# Edits to a nanobody against an Acb2/Tad1 hairpin domain-containing protein

A phenylalanine ends the target sequence, placing an aromatic ring in a loop beyond the last helix. The target was an Acb2/Tad1 hairpin domain-containing protein, possibly a single domain of it, and the binder was a 124-residue nanobody.

Target sequence: MDNQHRQIKGYRELNQEEIDLMNEIKAKGEEMRDLIDRVRALAEQAPAEPDAREADHPMYWVRYADGSFRSGLMYLTRAVARPTSF

Starting nanobody: QVQLQESGGGLVQPGGSLRLSCAASGFTFSDYWMSWVRQAPGEGREWVSDIDGMGSTTFYADSVKGRFTIARDNVKNTLYLLMDSLKSDDTAVYYCARIEVTWDGFVSEEGIHWGQGTQVTVSS

The predicted pose of the binder on its target:
């Protein structure tokens, strides 16, 4: 339950503070995934809009948020673990 | 079926420029973080640059910062790498990669889709 950092490419030994932050990043990521899934379900219920552009569609913003948060989580993981390779 | 096809490589003199392209199909291009990764002969793969799905955030390896520019066109489903001030050390096969980041912030080998690569040779 405390070893998520071992999946990072370029592994180095992490101290306890770094391990705790990695576990917290994972926990927050799961919360954010659940939040995005709830917003996606709401967006899927939205009525069709005549002549709507892509950016007017709620799913456009859900997809963008999904990608943005996952990228942010990866950046935080890299900032803590400081891997030496991709 | 995910397909990534790189082009634009070739032979160029030091100080020269190239533009690499990666044509993407089989997935919603704008949903994915994309990367350029290169591999010199006898070396492991080296990360070069990243761009987020909407093209708003970019990252570069220190070895290419200021010389290379990553860009994407989400209408044409195409990723680009504009390479200026090329050096012999830039000689490599350049790969386009589609990156899946999991909700724990990790990238696994199974989450990467690779193109076929395009050869860039910098030689006088």
């Amino acid at each position: 339950m405390d070893n998520q950092h071992r999946q990072i490419k370029g592994y180095r030994e992490l101290n306890q503070e770094e391990i705790d932050l990695m576990n917290e990043i994972k926990a927050k990521g799961e919360e954010m995934r659940d939040l995005i899934d709830r917003v996606r379900a709401l967006a899927e219920q939205a009525p069709a809009e005549p002549d709507a552009r892509e950016a007017d569609h709620p799913m456009y913003w859900v997809r963008y948020a999904d990608g943005s948060f996952r990228s942010g989580l990866m950046y935080l993981t890299r900032a803590v673990a400081r891997p030496t390779s991709f | 079926q995910v397909q990534l096809q790189e082009s634009g490589g070739g032979l160029v003199q030091p100080g020269g420029s190239l533009r690499l392209s990666c044509a993407a199909s089989g997935f919603t291009f704008s949903d994915y973080w994309m990367s350029w990764v290169r591999q010199a002969p006898g070396e492991g793969r080296e990360w070069v640059s990243d761009i987020d799905g909407m093209g708003s955030t970019t990252f570069y390896a220190d070895s290419v910062k200021g010389r290379f520019t990553i860009a994407r066109d989400n209408v044409k489903n195409t990723l680009y790498l504009l390479m200026d001030s090329l050096k012999s050390d830039d000689t490599a096969v350049y790969y386009c990669a589609r990156i899946e980041v999991t909700w724990d912030g990790f990238v696994s080998e199974e989450g990467i889709h690779w193109g076929q690569g395009t050869q860039v040779t910098v030689s006088s």

All structures and changes in binding came from computation, not experiment. Each step compared one edit with the working design, the best variant up to that point. Residues were numbered sequentially along each chain, not by an antibody scheme.

## Step 1: W103S

W103S, in CDR3, was read as a probable loss in predicted affinity. Neither version could be placed reliably on the target, so contacts could not explain the result, although serine offered far less surface to bury than tryptophan. W103 stayed.

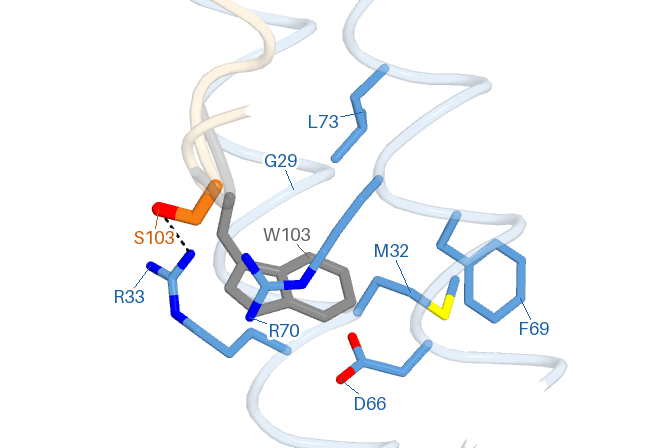
W103S is shown with the old side chain in gray, the new one in orange, and target G29, M32, R33, D66, F69, R70 and L73 in blue. Here and below, any dashes link polar atoms that lie close in one sampled model; a bond that most other predictions lack is treated as absent in the text.

## Step 2: F59S

With F59S, the binder was expected to bind about as tightly as before. A small polar side chain replaced an aromatic ring in CDR2, but the binding geometry was uncertain with either. The edit was not kept.

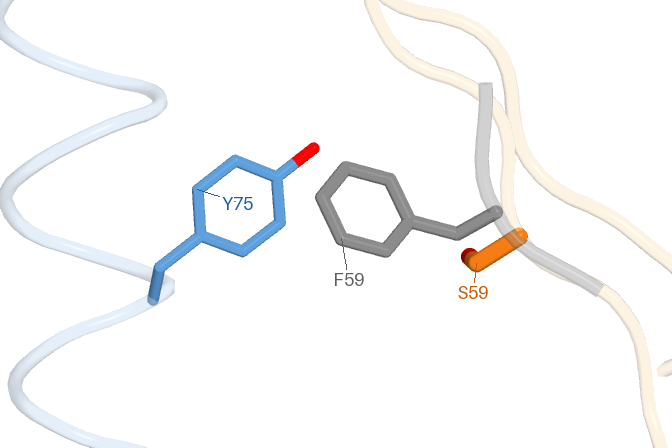
F59S is shown with target Y75.

## Step 3: G105L

The G105L variant, built from the working design, was predicted to be the weaker binder. No dependable complex emerged for either. Leucine may have crowded CDR3 or restricted a backbone shape open to glycine, and G105 was retained.

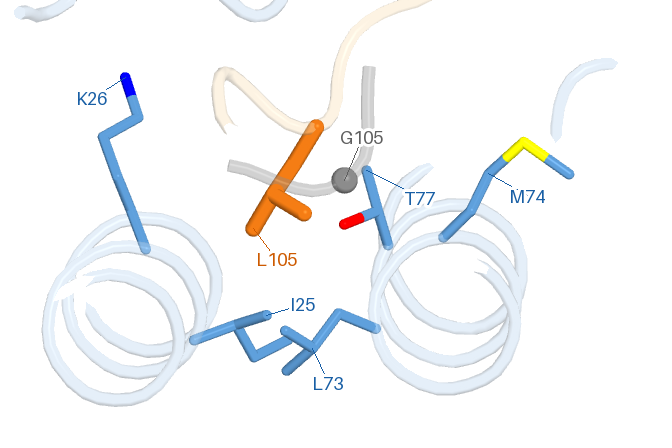
G105L is shown with target I25, K26, L73, M74 and T77.

## Step 4: I99F

When introduced into CDR3, I99F had no clear effect on predicted binding. Trading a branched hydrophobic side chain for an aromatic one left the nanobody's placement unresolved, and the working design stayed as it was.

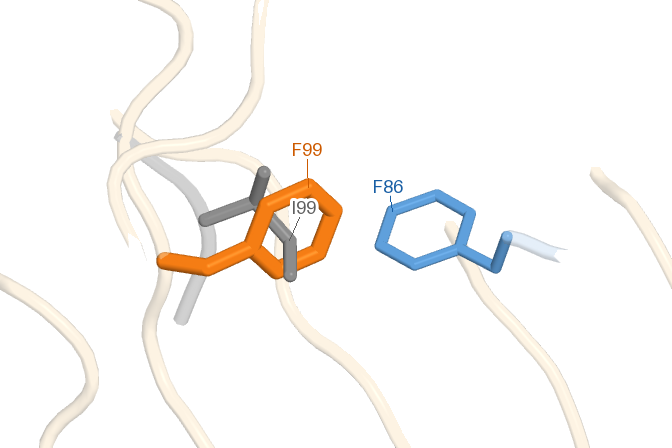
I99F is shown with target F86.

## Step 5: W33L

W33L, in CDR1, was judged a probable gain in computed affinity. The nanobody now settled into a defined position, with its L33 against target M74. Leucine suited that flexible, nonpolar methionine, though no earlier contacts were available to show why tryptophan had fared worse. W33L became the working design.

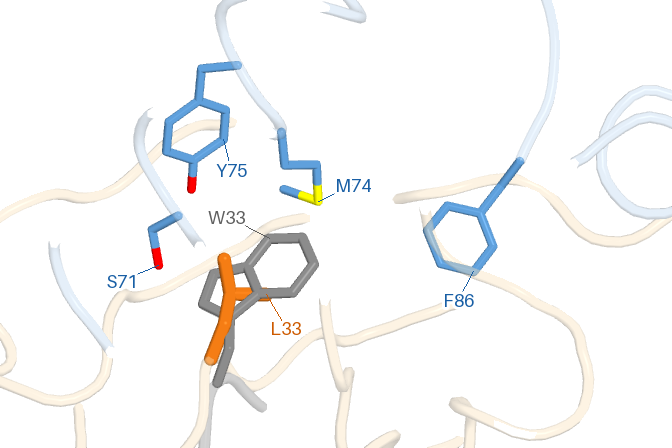
W33L is shown with target S71, M74, Y75 and F86.

## Step 6: S30E

With S30E, binding was expected to remain about as tight. In CDR1, serine had only grazed target Y64, whereas glutamate formed a salt bridge with target R63. It also approached the like charge of target E54, and binder L33 lost its contact with M74. These effects may have cancelled out, and S30 stayed.

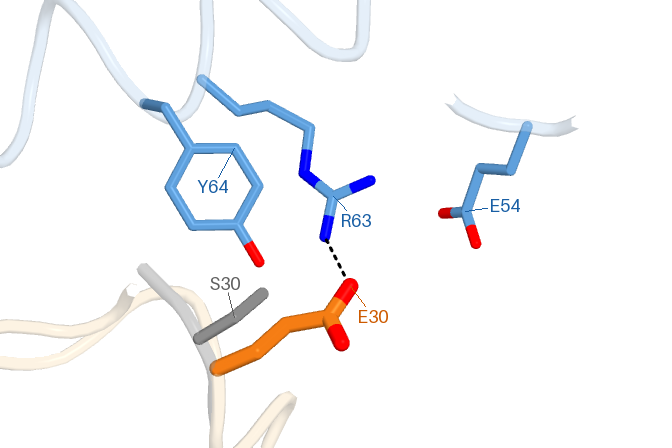
S30E is shown with target E54, R63 and Y64.

## Step 7: S108Q

The S108Q variant was modelled as neither stronger nor weaker than the working design. This CDR3 position brushed target R6 as serine and target Q7 as glutamine, suggesting that it lay too near the rim for the longer side chain to matter. The edit was set aside.

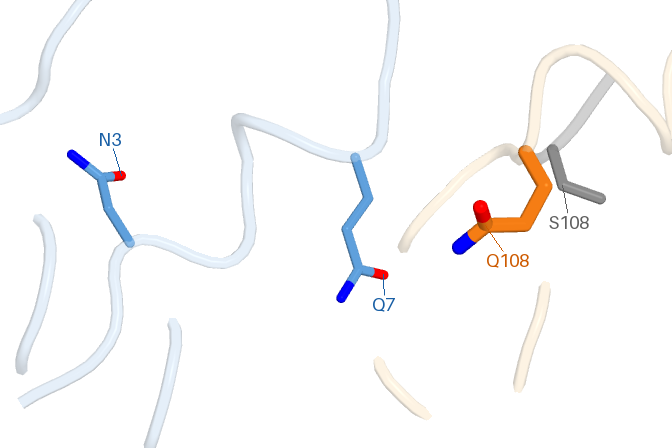
S108Q is shown with target N3 and Q7.

## Step 8: D50S

When introduced into CDR2, D50S improved predicted binding. Aspartate had formed a salt bridge with target R78, while serine rested against target F86. A small neutral residue may have suited the neighbourhood of that ring better than a carboxylate, which is costly to shield from water even when paired. The working design became W33L+D50S.

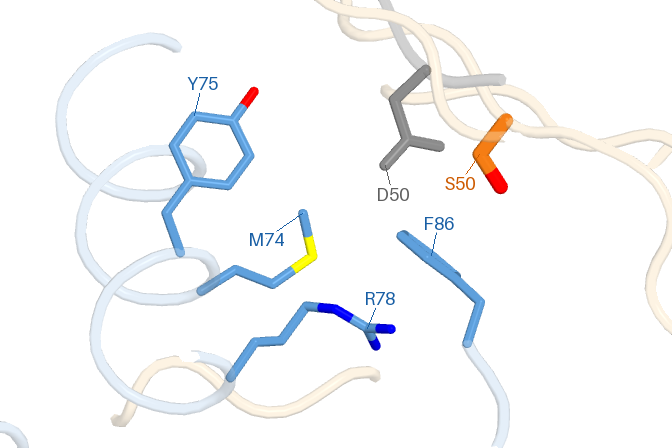
D50S is shown with target M74, Y75, R78 and F86.

## Step 9: D52Q

D52Q probably made no real difference to predicted affinity. Both side chains at this CDR2 position hydrogen-bonded to target Y75, so that bond apparently needed no charge. Glutamine also lay against target S71, without evident benefit, and D52 was retained.

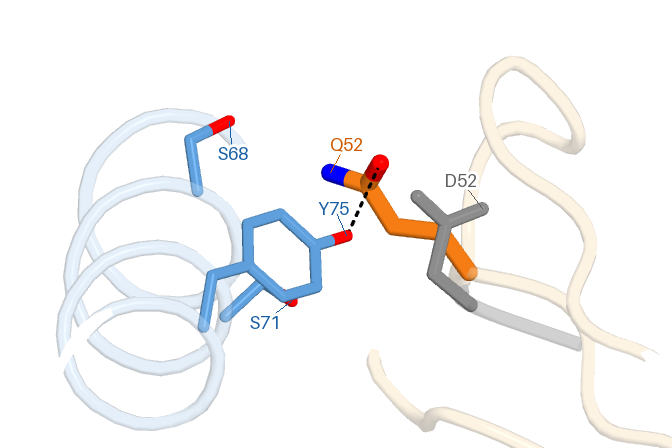
D52Q is shown with target S68, S71 and Y75.

## Step 10: W103Y

With W103Y, the binder was expected to bind less tightly. The CDR3 tryptophan had nestled among the target's helical residues G29, M32, R33, I36, D66, F69, R70 and L73. Tyrosine kept most of these neighbours and added hydrogen bonds to the backbone and side chain of D66, but no longer reached F69. Binder D31 also gained contact with target R63.

The additions apparently could not make up for a smaller ring in this pocket, a reading consistent with W103S. Tryptophan stayed.

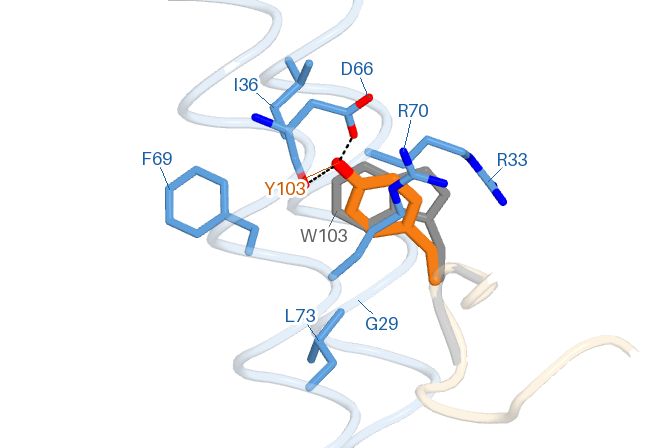
W103Y is shown with target G29, R33, I36, D66, F69, R70 and L73.

## Step 11: V101I

Built from the working design, the V101I variant was predicted to be the stronger binder. Both CDR3 residues made a backbone hydrogen bond to target R70 and pressed against R70 and M74. Isoleucine's extra carbon may have filled that space more snugly, and a new contact between binder D31 and target R63 may also have helped. The working design became W33L+D50S+V101I.

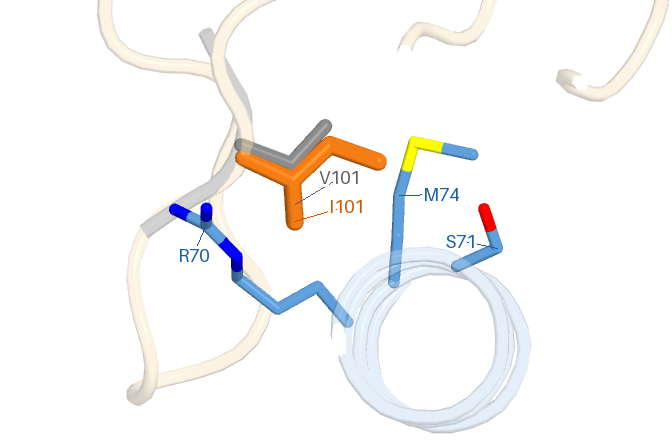
V101I is shown with target R70, S71 and M74.

## Step 12: F59Y

When introduced into CDR2, F59Y impaired predicted binding. The ring remained against target Y75 and gained a hydrogen bond to it, but binder L33 and S50 both lost contact with target F86. Accommodating the hydroxyl seemed to cost more in nearby packing than the bond returned. F59 stayed.

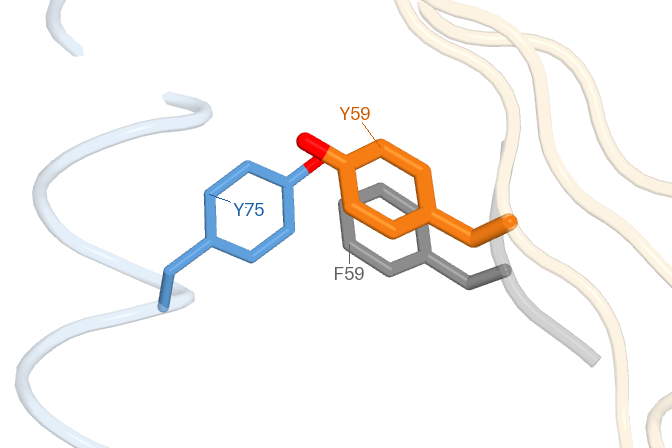
F59Y is shown with target Y75.

## Step 13: L33W

L33W, which restored the starting CDR1 residue, was read as a probable gain in predicted affinity. By this stage leucine leaned only on target F86. Tryptophan spanned target S71, M74, Y75 and F86 and hydrogen-bonded to S71. Binder I99 also gained contact with F86, and binder F106 with target T77.

The preference was the reverse of that in step 5, suggesting that the large ring fitted only in the altered surroundings. D50S and V101I had both entered in between, so neither could be credited alone. The working design became D50S+V101I.

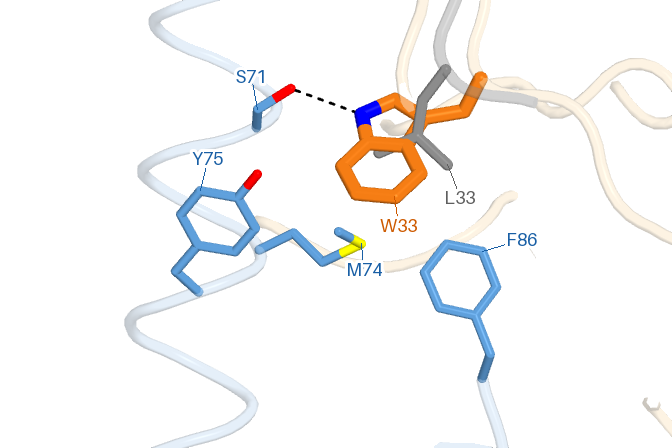
L33W is shown with target S71, M74, Y75 and F86.

## Step 14: S50I

With S50I, the nanobody was expected to hold the target less tightly. Isoleucine touched target F86 as serine had, but binder W33 and I99 both lost that ring. The bulkier CDR2 side chain probably kept F86 from settling among its other partners, and serine was retained.

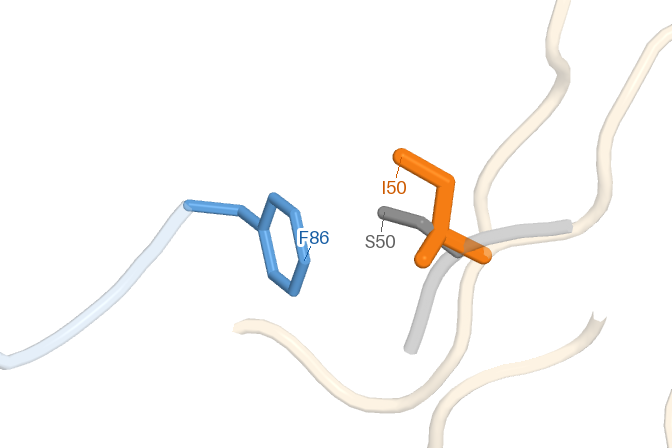
S50I is shown with target F86.

## Step 15: D31G

The D31G variant was computed to be a weaker binder than the working design. The CDR1 aspartate had lain against target R63 and formed a salt bridge with it, whereas glycine made no lasting contact. Loss of the charge pair was the likeliest cause, perhaps compounded by a looser loop. D31 stayed.

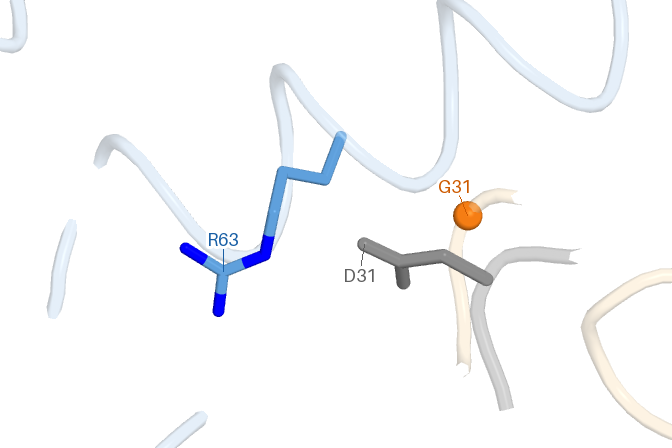
D31G is shown with target R63.

## Step 16: F106T

When introduced into CDR3, F106T left predicted binding about the same. Phenylalanine had contacted target I8, M22 and T77, while threonine found no consistent partner. The contacts did not explain why losing this packing cost so little. The edit was not carried forward.

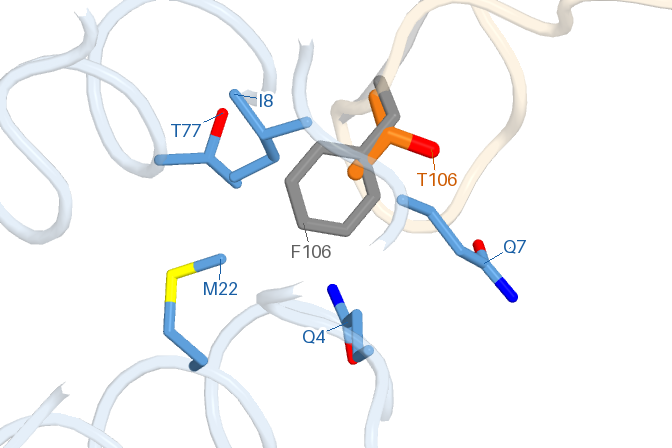
F106T is shown with target Q4, Q7, I8, M22 and T77.

## Step 17: I101S

I101S probably caused a large loss in predicted affinity. Isoleucine had held CDR3 against target R70 and M74, with a backbone hydrogen bond to R70. With serine, the nanobody could no longer be placed reliably. Serine has the same backbone groups, so the missing hydrophobic bulk was the likely cause, in keeping with isoleucine's advantage over valine. I101 stayed.

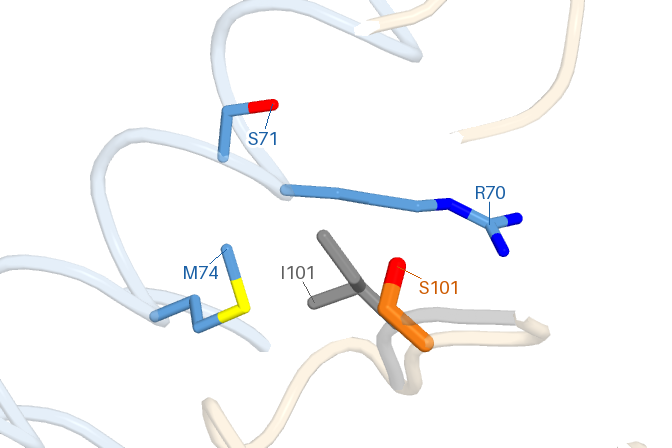
I101S is shown with target R70, S71 and M74.

## Step 18: F59V

With F59V, the binder was expected to bind about as tightly. Phenylalanine had reached target Y75 and F86, while valine kept only F86. As with the neutral F59S edit, the CDR2 ring appeared dispensable, but the working design was left unchanged.

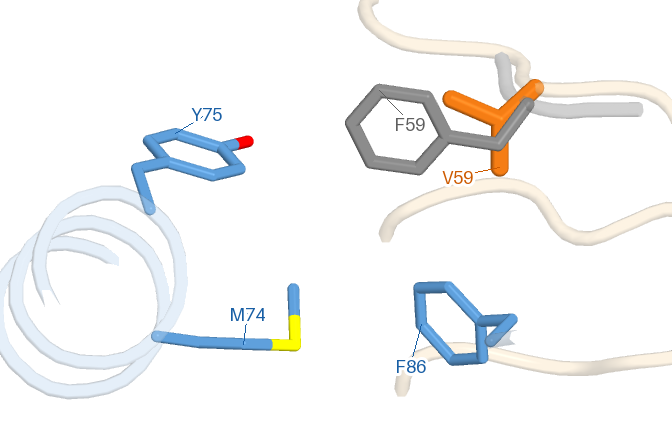
F59V is shown with target M74, Y75 and F86.

## Step 19: T57R

The T57R variant was predicted to be neither stronger nor weaker than the working design. Either side chain at this CDR2 position merely skimmed target Y75. Binder F59 lost contact with target Y75 and F86, and binder I99 with F86, suggesting that those contacts were secondary. T57 was retained.

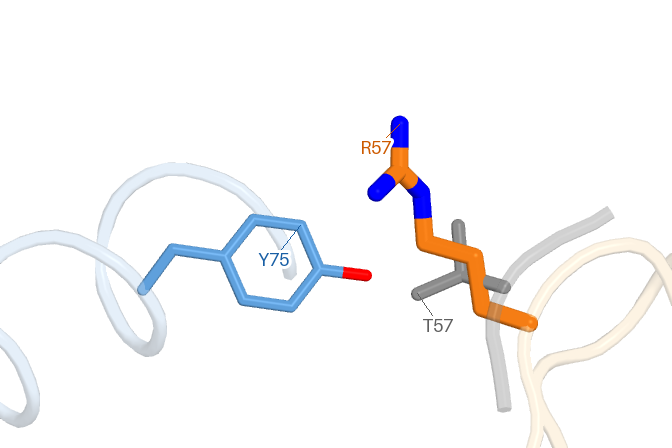
T57R is shown with target Y75.

## The final design: D50S+V101I

The best design overall was D50S+V101I, with position 33 returned to tryptophan. It was predicted to bind far better than the start, and its interface was modelled with moderate confidence.

Final nanobody: QVQLQESGGGLVQPGGSLRLSCAASGFTFSDYWMSWVRQAPGEGREWVSSIDGMGSTTFYADSVKGRFTIARDNVKNTLYLLMDSLKSDDTAVYYCARIEITWDGFVSEEGIHWGQGTQVTVSS

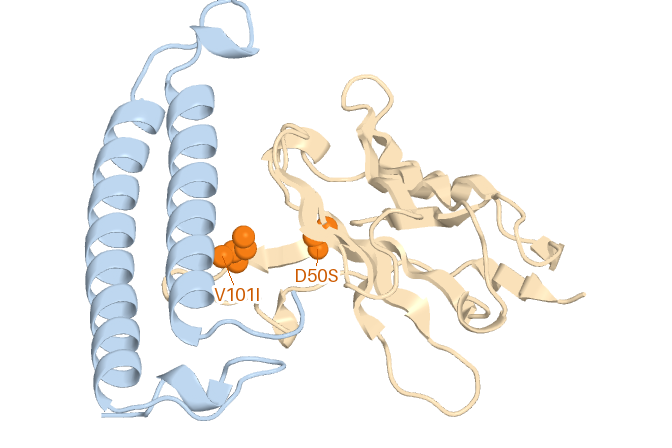
The whole final complex is shown with the target in pale blue, the binder in pale orange, and the side chains changed by D50S+V101I as orange spheres.

## What the predictions favored against this target

The predictions favored large hydrophobic CDR3 side chains against the target's helices: tryptophan at binder position 103, in the pocket containing target F69, and isoleucine at 101, over target R70 and M74. Aspartate at 31 paired with target R63. Binder E100 also formed a salt bridge with R70, and framework W47 met target S85 and F86, but neither binder position was varied.

Around target F86, the favored arrangement was a small neutral serine at binder position 50 with tryptophan at 33, the latter preferred only once S50 and I101 were present. Glycine was preferred to leucine at 105, where the final backbone hydrogen-bonded to target T77. Binder positions 30, 52, 57, 99, 106 and 108 tolerated the edits tried, without gain.

The predictions argued against shrinking binder residues 101 or 103, removing the acidic side chain at 31, or placing aspartate or bulky isoleucine at 50. They also disfavored tyrosine at 59 or 103, where added hydrogen bonds came at the expense of packing against the target's phenylalanines.